A glycine on one helix of the target, a bacterial heavy-metal-associated domain-containing protein, leaves its backbone open to an approaching antibody. Our binder is an antibody Fv, and every effect on binding described here, like every structure, comes from computation rather than experiment.

Target: MTVDIKSKSIMCSGCAQTITKALMGVIGVKSVSVDVPKKTVTVDFDERTTSELVLRTVMIGAGYPPDA

Starting antibody: VH: QVQLVQSGPEVKKPGTSMKISCKASGFTLDYAFTQWVRQARGQRLEWIGWIFMKHGLTNYAQKFQERVTITRDMSTSTAYMELSSLRSEDTAVYYCAALFFTPDMKEYWGQGTLVTVSS VL: DIQMTQSPSSLSASVGDRVTITCRASQSISYFLNWYQQKPGRAPKLLIYAASLLQSGVPSRFSGSGSGTDFTLTISSLQPEDFATYYCQQLFYKPLTFGQGTKLEIK

Folding the sequences together gives this model.
């Protein structure tokens, strides 16, 4: 399953690296890509093992709250 | 038995540091945020910060940023919180809590550690 | 910092009553709101996460609703073990602030 999560806090490649490191630590995440100009994180994950709620919570914990 | 066990109560002089441990018993903290929260007598709960256990990524409340250090030891499934330059207003019960990255978002709390700061 | 304001600060109720506690955020926190129960001398216990989702092992008489800035915890039929202090916590912007609490007492 693939989801796009937007966050206006994404400003640079350092942000992308932090977000990627945090999300790749979640069991069930297959891949993460971050489009810094679009301020969008794309996550491919196993929906039986994790959820968008978990992914959004991890982004908040990493310091990059998703857009409301 | 599944629980978070915190180190025992401490009595400290102003200007010193304290360090509290929070150890998972019966499970691991690998896939958790471990947060630290304090509560002074008669006051609301106050968030200090948290650590992403697997990667060591930390976030602190700005109020504590210059005095707090949250760390972990993955080999013992233990989180630590150290607060320096203690003042009397730092007297509180300190809690750790682990929020797991599972679909049910399970959360466990330690029993609390009383830290008393007095001259 | 996000200010979290609970209402009421305290209330008295009887076993069997329906109780409603509110929490207001100073700006939108989406649905990232937890409700906790705390008894004297005890750590907080998570009841509701993501504004409306019931934590495993929590009785179904507890429910949560709301999004954005206005949130409600409801206890549909109060039991003797429900007399405690209730806190909300926002989990959207650091610091992850708590409300001041609502003390629920026996009438």

Numbering runs sequentially along each chain. H: and L: mark the heavy and light chains, and target residues have no prefix.

That glycine is Gly61, and its backbone forms hydrogen bonds with H:Trp50 and H:Asn59. Heavy CDR3 covers Val54, Thr57 and Val58 on the same helix, while the light chain meets Leu53, Arg56, Ile60 and the tail from Pro65 to Ala68. Each candidate is compared with the parent sequence, the best design so far.

## Candidate 1: light CDR1

How would you classify tyrosine in place of L:Ser28 with threonine in place of L:Ser30: enhancing, neutral or detrimental?

Prediction: Detrimental. In the parent, L:Ser28 only grazes Ala68, and L:Ser30 has no lasting contact with the target. Both replacements add bulk, but the candidate cannot be placed reliably on the target, and such sparse contacts do not explain the setback.

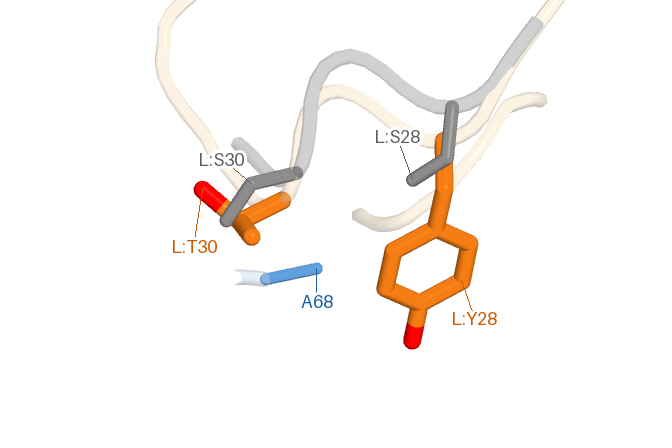
Tyrosine for L:Ser28 and threonine for L:Ser30 near Ala68, with old side chains gray, new ones orange and target residues blue. In every panel, a dashed line is a polar contact in that particular model; a bond that most other predictions lack is treated as absent in the text.

## Candidate 2: heavy CDR3 and light framework

Do tyrosine in place of H:Leu99, histidine in place of H:Phe101 and isoleucine in place of L:Tyr49 weaken binding?

Prediction: Yes, they do. The parent's H:Phe101 rests on Val58, L:Tyr49 rests on Leu53, and H:Leu99 brushes Thr57. No dependable complex emerges for the candidate. Polar histidine may suit a valine surface poorly, although either of the other substitutions could be responsible.

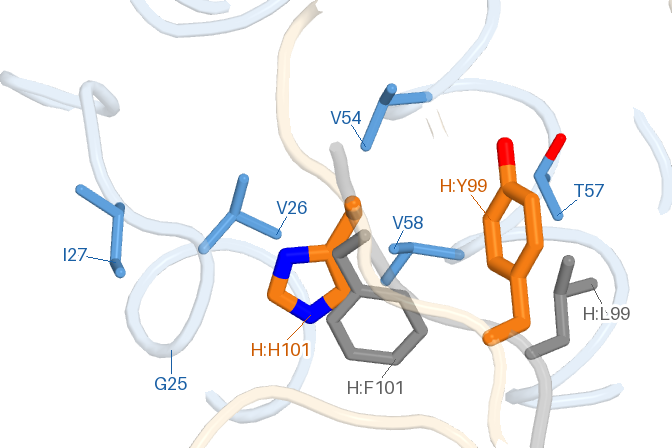
Histidine for H:Phe101 and tyrosine for H:Leu99, with Val54, Thr57 and Val58.

## Candidate 3: heavy CDR2

Is asparagine in place of H:Trp50, together with glutamine in place of H:Phe52, likely to strengthen binding?

Prediction: No, the pair probably weakens it. H:Trp50 both covers Gly61 and hydrogen-bonds to its backbone, while H:Phe52 lies against Ala22. The new binding arrangement is uncertain. Amides can form hydrogen bonds, but they plausibly lack the broad nonpolar surface these small target residues invite.

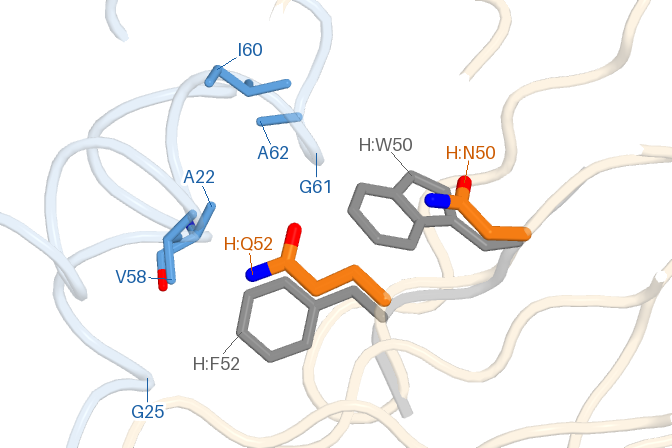
Glutamine for H:Phe52 and asparagine for H:Trp50, overlaid on the parent's pose near Ala22, Ile60 and Gly61.

## Candidate 4: light CDR1 and CDR2

Consider tryptophan in place of L:Ser28, tyrosine in place of L:Phe32 and phenylalanine in place of L:Leu53. Is the set enhancing, neutral or detrimental?

Prediction: Detrimental. L:Phe32 sits against Arg56 and Ile60, whereas L:Ser28 and L:Leu53 merely skim Ala68 and the target's Leu53, respectively. All three side chains grow, so crowding is possible, but without a trustworthy model of the complex we cannot locate the trouble.

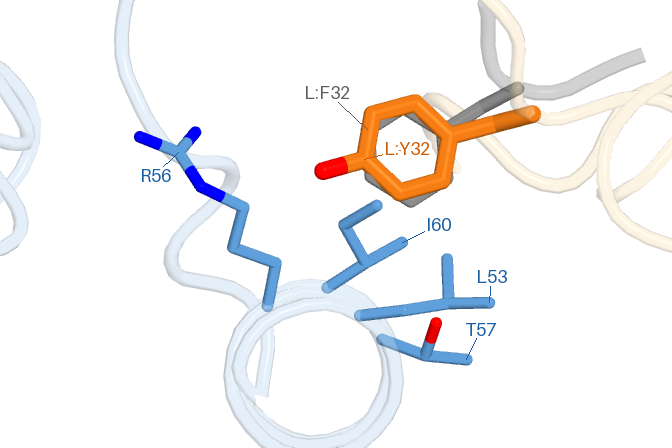
Tyrosine for L:Phe32, with target Leu53, Arg56, Thr57 and Ile60.

## Candidate 5: both CDR3 loops

Does aspartate in place of H:Pro103, with isoleucine in place of L:Tyr93, weaken binding?

Prediction: Yes, it does. H:Pro103 lightly touches Thr49, Thr50, Ser51 and Val54, and L:Tyr93 lies on Pro65. The candidate's position on the target is unresolved. Aspartate brings a charge that is costly to shield from water, and isoleucine gives up a ring suited to stacking on proline, so either might contribute.

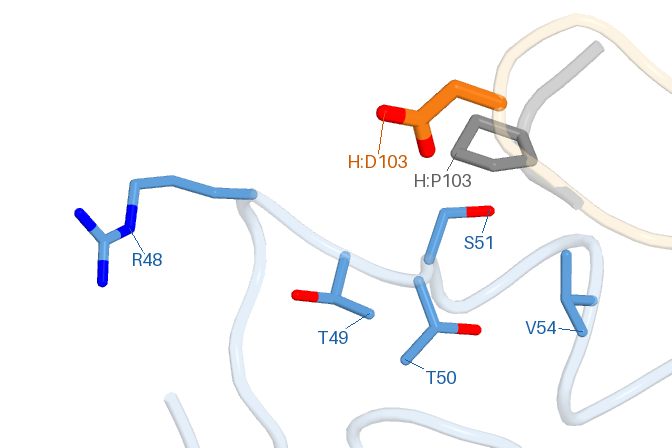
Aspartate for H:Pro103, with Arg48 through Ser51 and Val54.

## Candidate 6: light CDR2

Is arginine in place of L:Leu53 likely to strengthen binding?

Prediction: Yes, likely. The leucine hardly reaches the target's Leu53, but arginine settles against it. Its long aliphatic stem can presumably cover the nonpolar surface while its charged tip stays in water. Elsewhere, H:Phe101 gains contact with Val54 and H:Pro103 with Thr50. This candidate becomes the parent sequence.

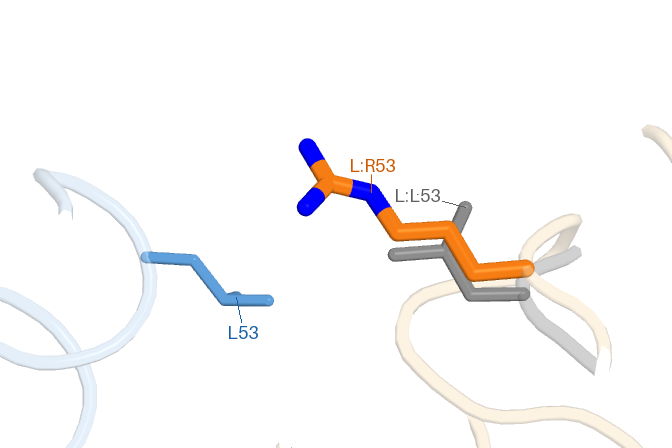
Arginine for L:Leu53, beside the target's Leu53.

## Candidate 7: heavy CDR2 and CDR3

How would you classify leucine in place of both H:Phe52 and H:Pro103: enhancing, neutral or detrimental?

Prediction: Strongly enhancing. H:Leu52 retains the contact with Ala22, and H:Leu103 rests on Thr50, where proline met both Thr49 and Thr50. H:Phe101 loses Val54, and H:Met105 loses a contact with Leu53. These contacts do not account for so large a gain. The flexible leucines may simply fit better, but we cannot divide the credit. Both are carried forward.

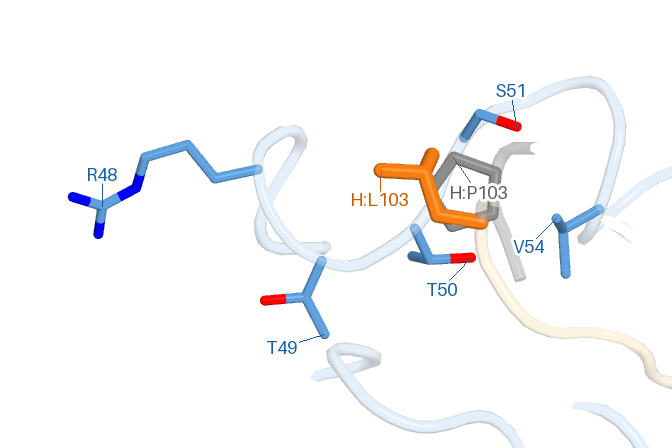
Leucine for H:Pro103, with Thr49, Thr50, Ser51 and Val54.

## Candidate 8: light CDR3

Does valine in place of L:Leu91 weaken binding?

Prediction: No, it strengthens it. Both side chains make only glancing contact with Ile60, but H:Trp50 now presses against that residue. The benefit may therefore be indirect, with the shorter valine letting its surroundings close on the target helix. L:Val91 joins the parent sequence.

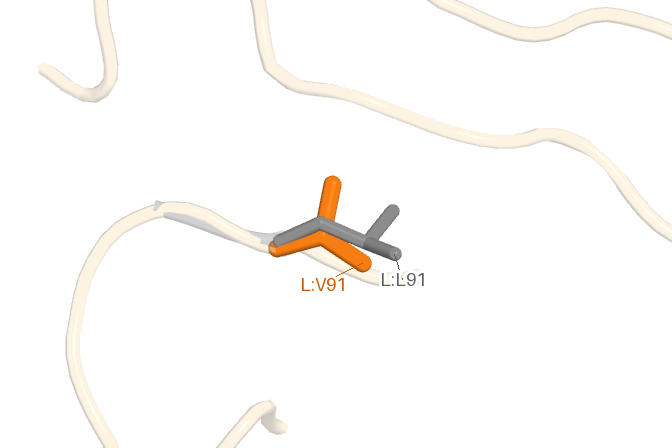
Valine for L:Leu91, with no target residue near enough to be drawn.

## Candidate 9: heavy CDR1

Is glycine in place of H:Tyr31 likely to strengthen binding?

Prediction: No, it is probably neutral. Tyrosine lies against Ile27, and glycine makes no stable target contact, while H:Leu103 picks up Ser51. Removing a whole ring at no evident cost suggests that this contact contributes little. The parent keeps its tyrosine.

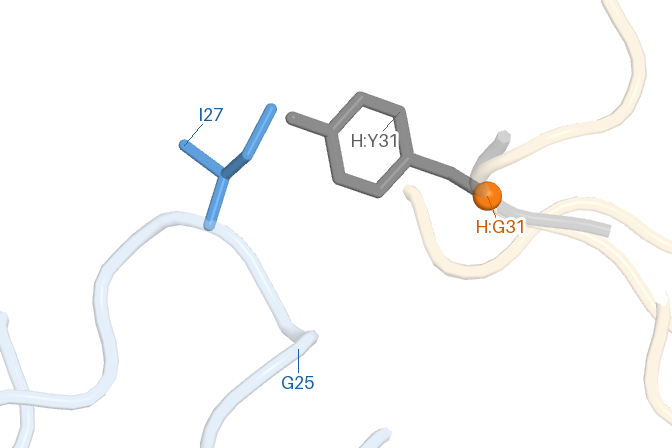
Glycine for H:Tyr31, with Gly25 and Ile27.

## Candidate 10: heavy CDR2 and CDR3

Take threonine in place of H:Leu57, tyrosine in place of H:Phe101 and phenylalanine in place of H:Met105. Is the set enhancing, neutral or detrimental?

Prediction: Neutral. Threonine gives up leucine's contact with Ala62, while tyrosine meets Val26 and Val58 just as phenylalanine does. H:Phe105 keeps Val54 and Thr57 and extends to Leu53, which L:Tyr49 now releases. H:Leu103 gains Ser51. Gains and losses may cancel, and the parent is unchanged.

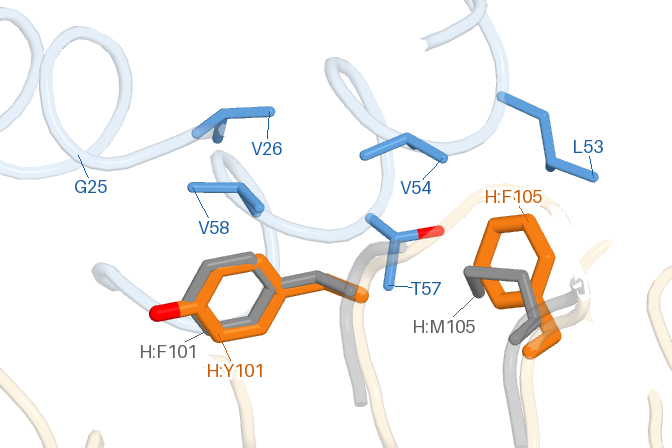
Tyrosine for H:Phe101 and phenylalanine for H:Met105, with Val26, Leu53, Val54, Thr57 and Val58.

## Candidate 11: heavy CDR1 and both CDR3 loops

Do threonine in place of H:Phe33, valine in place of H:Leu103 and leucine in place of L:Val91 weaken binding?

Prediction: Yes, severely. In the parent, H:Phe33 covers Val58 and Gly61, H:Leu103 meets Thr50, and L:Val91 just brushes Ile60. The candidate yields no reliable arrangement. Restoring L:Leu91 undoes an earlier predicted gain, and the shorter heavy-chain side chains may leave gaps, but their shares are unknown.

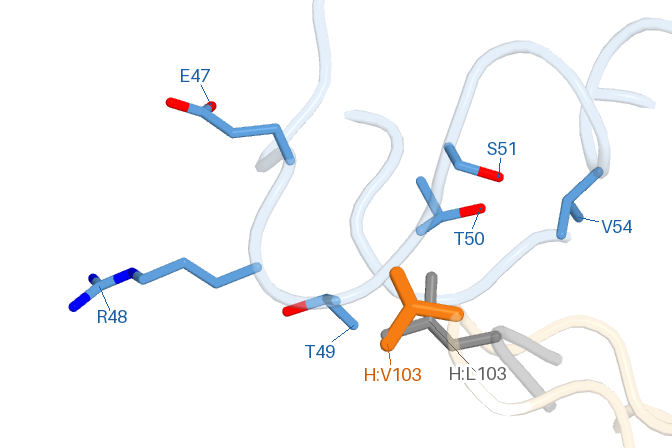
Valine for H:Leu103, with Thr49, Thr50, Ser51 and Val54.

## Candidate 12: heavy CDR3, light CDR1 and framework

Are proline in place of H:Leu99, leucine in place of L:Phe32 and phenylalanine in place of L:Tyr49 likely to strengthen binding?

Prediction: No, they probably weaken it greatly. L:Phe32 spans Leu53, Arg56 and Ile60 in the parent, L:Tyr49 also meets Leu53, and H:Leu99 skims Thr57. How the candidate would sit is unclear. Leucine may cover the helix less well than a flat ring, or proline may distort heavy CDR3.

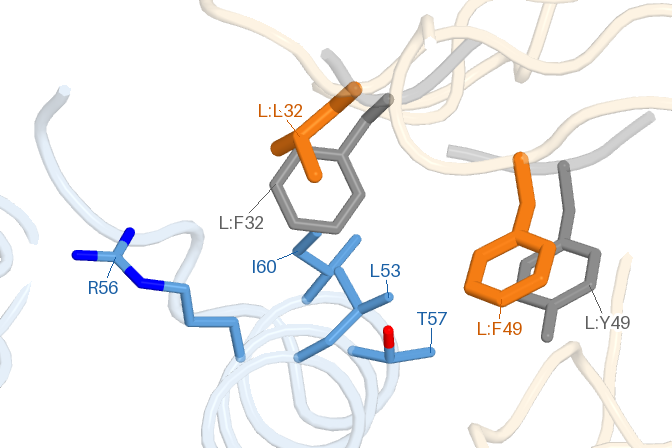
Leucine for L:Phe32 and phenylalanine for L:Tyr49, with target Leu53, Arg56 and Ile60.

## Candidate 13: the heavy-chain loops

Consider arginine in place of H:Phe33, valine in place of H:His55 and leucine in place of H:Phe101. Is the set enhancing, neutral or detrimental?

Prediction: Enhancing. Arginine only grazes Thr57 and Gly61, where phenylalanine covered Val58 and Gly61. Valine stays against Lys21 but lacks histidine's hydrogen bond to its backbone, and leucine keeps Val58 while releasing Val26.

The new contacts are elsewhere: H:Leu52 reaches Gly61 and Ala62, and H:Lys54 reaches Gly25. Shedding the rings may let heavy CDR2 settle closer, although no single substitution can be credited. All three enter the parent sequence.

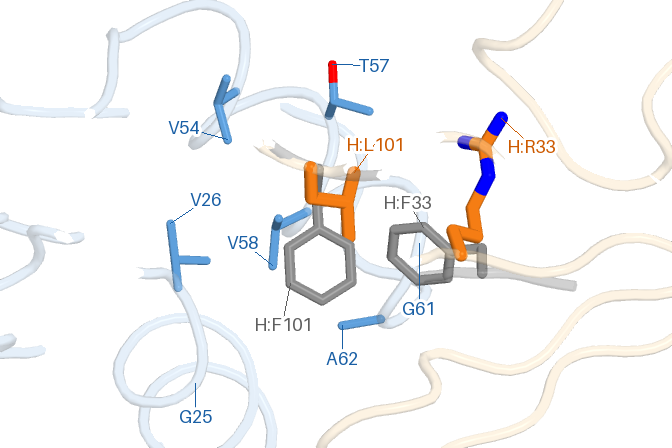
Leucine for H:Phe101 and arginine for H:Phe33, with Val26, Thr57, Val58 and Gly61.

## Candidate 14: light CDR3

Does tyrosine in place of L:Phe92 weaken binding?

Prediction: No, binding looks unaffected. Phenylalanine lies against Ile60, Pro65, Pro66 and Ala68. Tyrosine keeps the first three and hydrogen-bonds to the backbone of Pro66 and Ala68, but L:Phe32 loses Leu53 and Arg56. The new bonds may only offset that loss and the cost of displacing water. Phenylalanine stays.

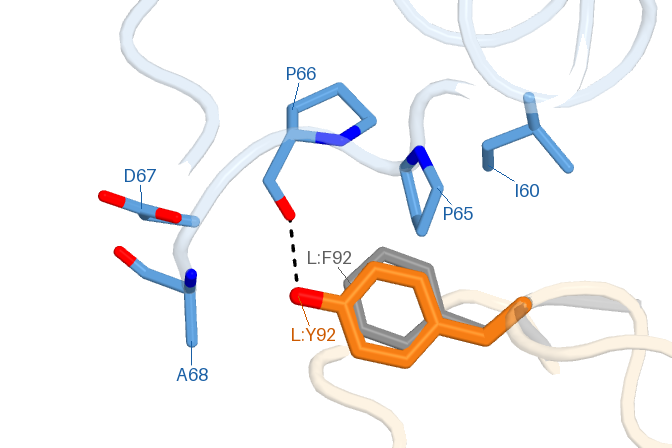
Tyrosine for L:Phe92, with Ile60 and Pro65 through Ala68.

## Candidate 15: heavy CDR3

Is phenylalanine in place of H:Leu103 likely to strengthen binding?

Prediction: No, it probably weakens it. Leucine now lies along Thr49, Thr50 and Ser51. Phenylalanine keeps both threonines and gains a backbone-to-backbone hydrogen bond with Thr49, but loses Ser51, while H:Leu52 loses Ala62. The bulkier ring may shift the antibody enough to outweigh the new bond. The parent keeps leucine.

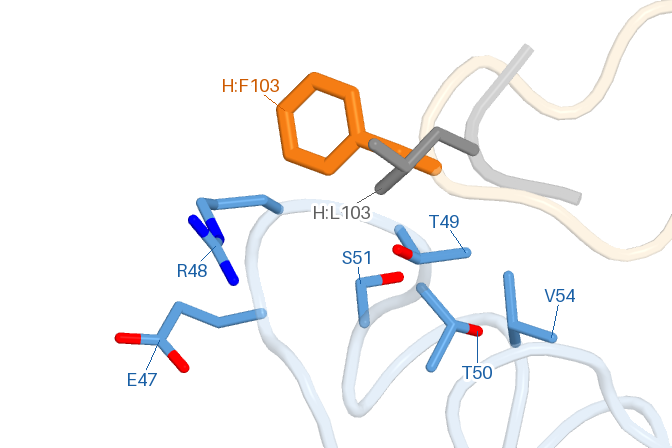
Phenylalanine for H:Leu103, with Thr49, Thr50, Ser51 and Val54.

## Candidate 16: heavy CDR1

How would you classify aspartate in place of H:Tyr31: enhancing, neutral or detrimental?

Prediction: Neutral. Aspartate touches Ile27 as tyrosine does, and H:Lys54 gains a hydrogen bond to the backbone of Gly25. With glycine also tolerated, this position appears to care little about size or charge. The substitution is not retained.

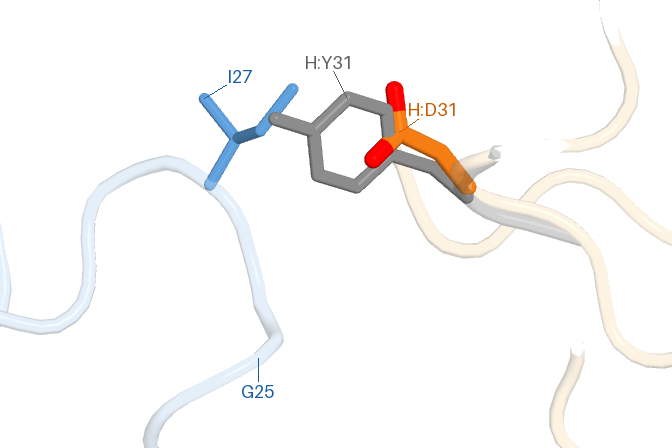
Aspartate for H:Tyr31, with Gly25 and Ile27.

## What the target asks of a binder

The best design is candidate 13, which has a confidently modelled interface and is predicted to bind far better than the starting antibody. It carries H:Arg33, H:Leu52, H:Val55, H:Leu101, H:Leu103, L:Arg53 and L:Val91.

Final antibody: VH: QVQLVQSGPEVKKPGTSMKISCKASGFTLDYARTQWVRQARGQRLEWIGWILMKVGLTNYAQKFQERVTITRDMSTSTAYMELSSLRSEDTAVYYCAALFLTLDMKEYWGQGTLVTVSS VL: DIQMTQSPSSLSASVGDRVTITCRASQSISYFLNWYQQKPGRAPKLLIYAASRLQSGVPSRFSGSGSGTDFTLTISSLQPEDFATYYCQQVFYKPLTFGQGTKLEIK

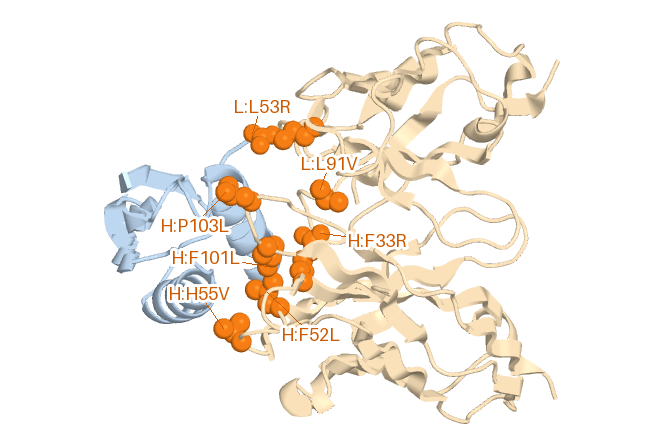
The final complex, with the target pale blue, the antibody pale orange and side chains that differ from the start as orange spheres.

The predictions favor largely nonpolar coverage of the helix from Leu53 to Ala62, with H:Trp50 and H:Asn59 hydrogen-bonding to Gly61. On the heavy chain they favor medium-sized hydrophobic side chains: H:Leu52 over Gly61 and Ala62, H:Leu101 on Val58, H:Met105 on Val54 and Thr57, and H:Leu103 along Thr49 to Ser51. The leucines arrive in combinations, so their individual worth is less certain.

On the light chain, the favored design keeps rings at L:Phe32 and L:Tyr49 against the helix, and at L:Phe92 and L:Tyr93 against the proline-bearing tail. The clearest single preferences are the long L:Arg53 beside the target's Leu53 and the compact L:Val91. H:Tyr31, by contrast, appears freely replaceable.

The predictions argue against phenylalanine at H:103 and a return to leucine at L:91. More tentatively, since the evidence comes from combinations, they discourage amides at H:50 and H:52, large rings at L:28, and replacing L:Phe32. Added hydrogen bonds bring no predicted gain here on their own, so the fit of the whole interface appears to matter more.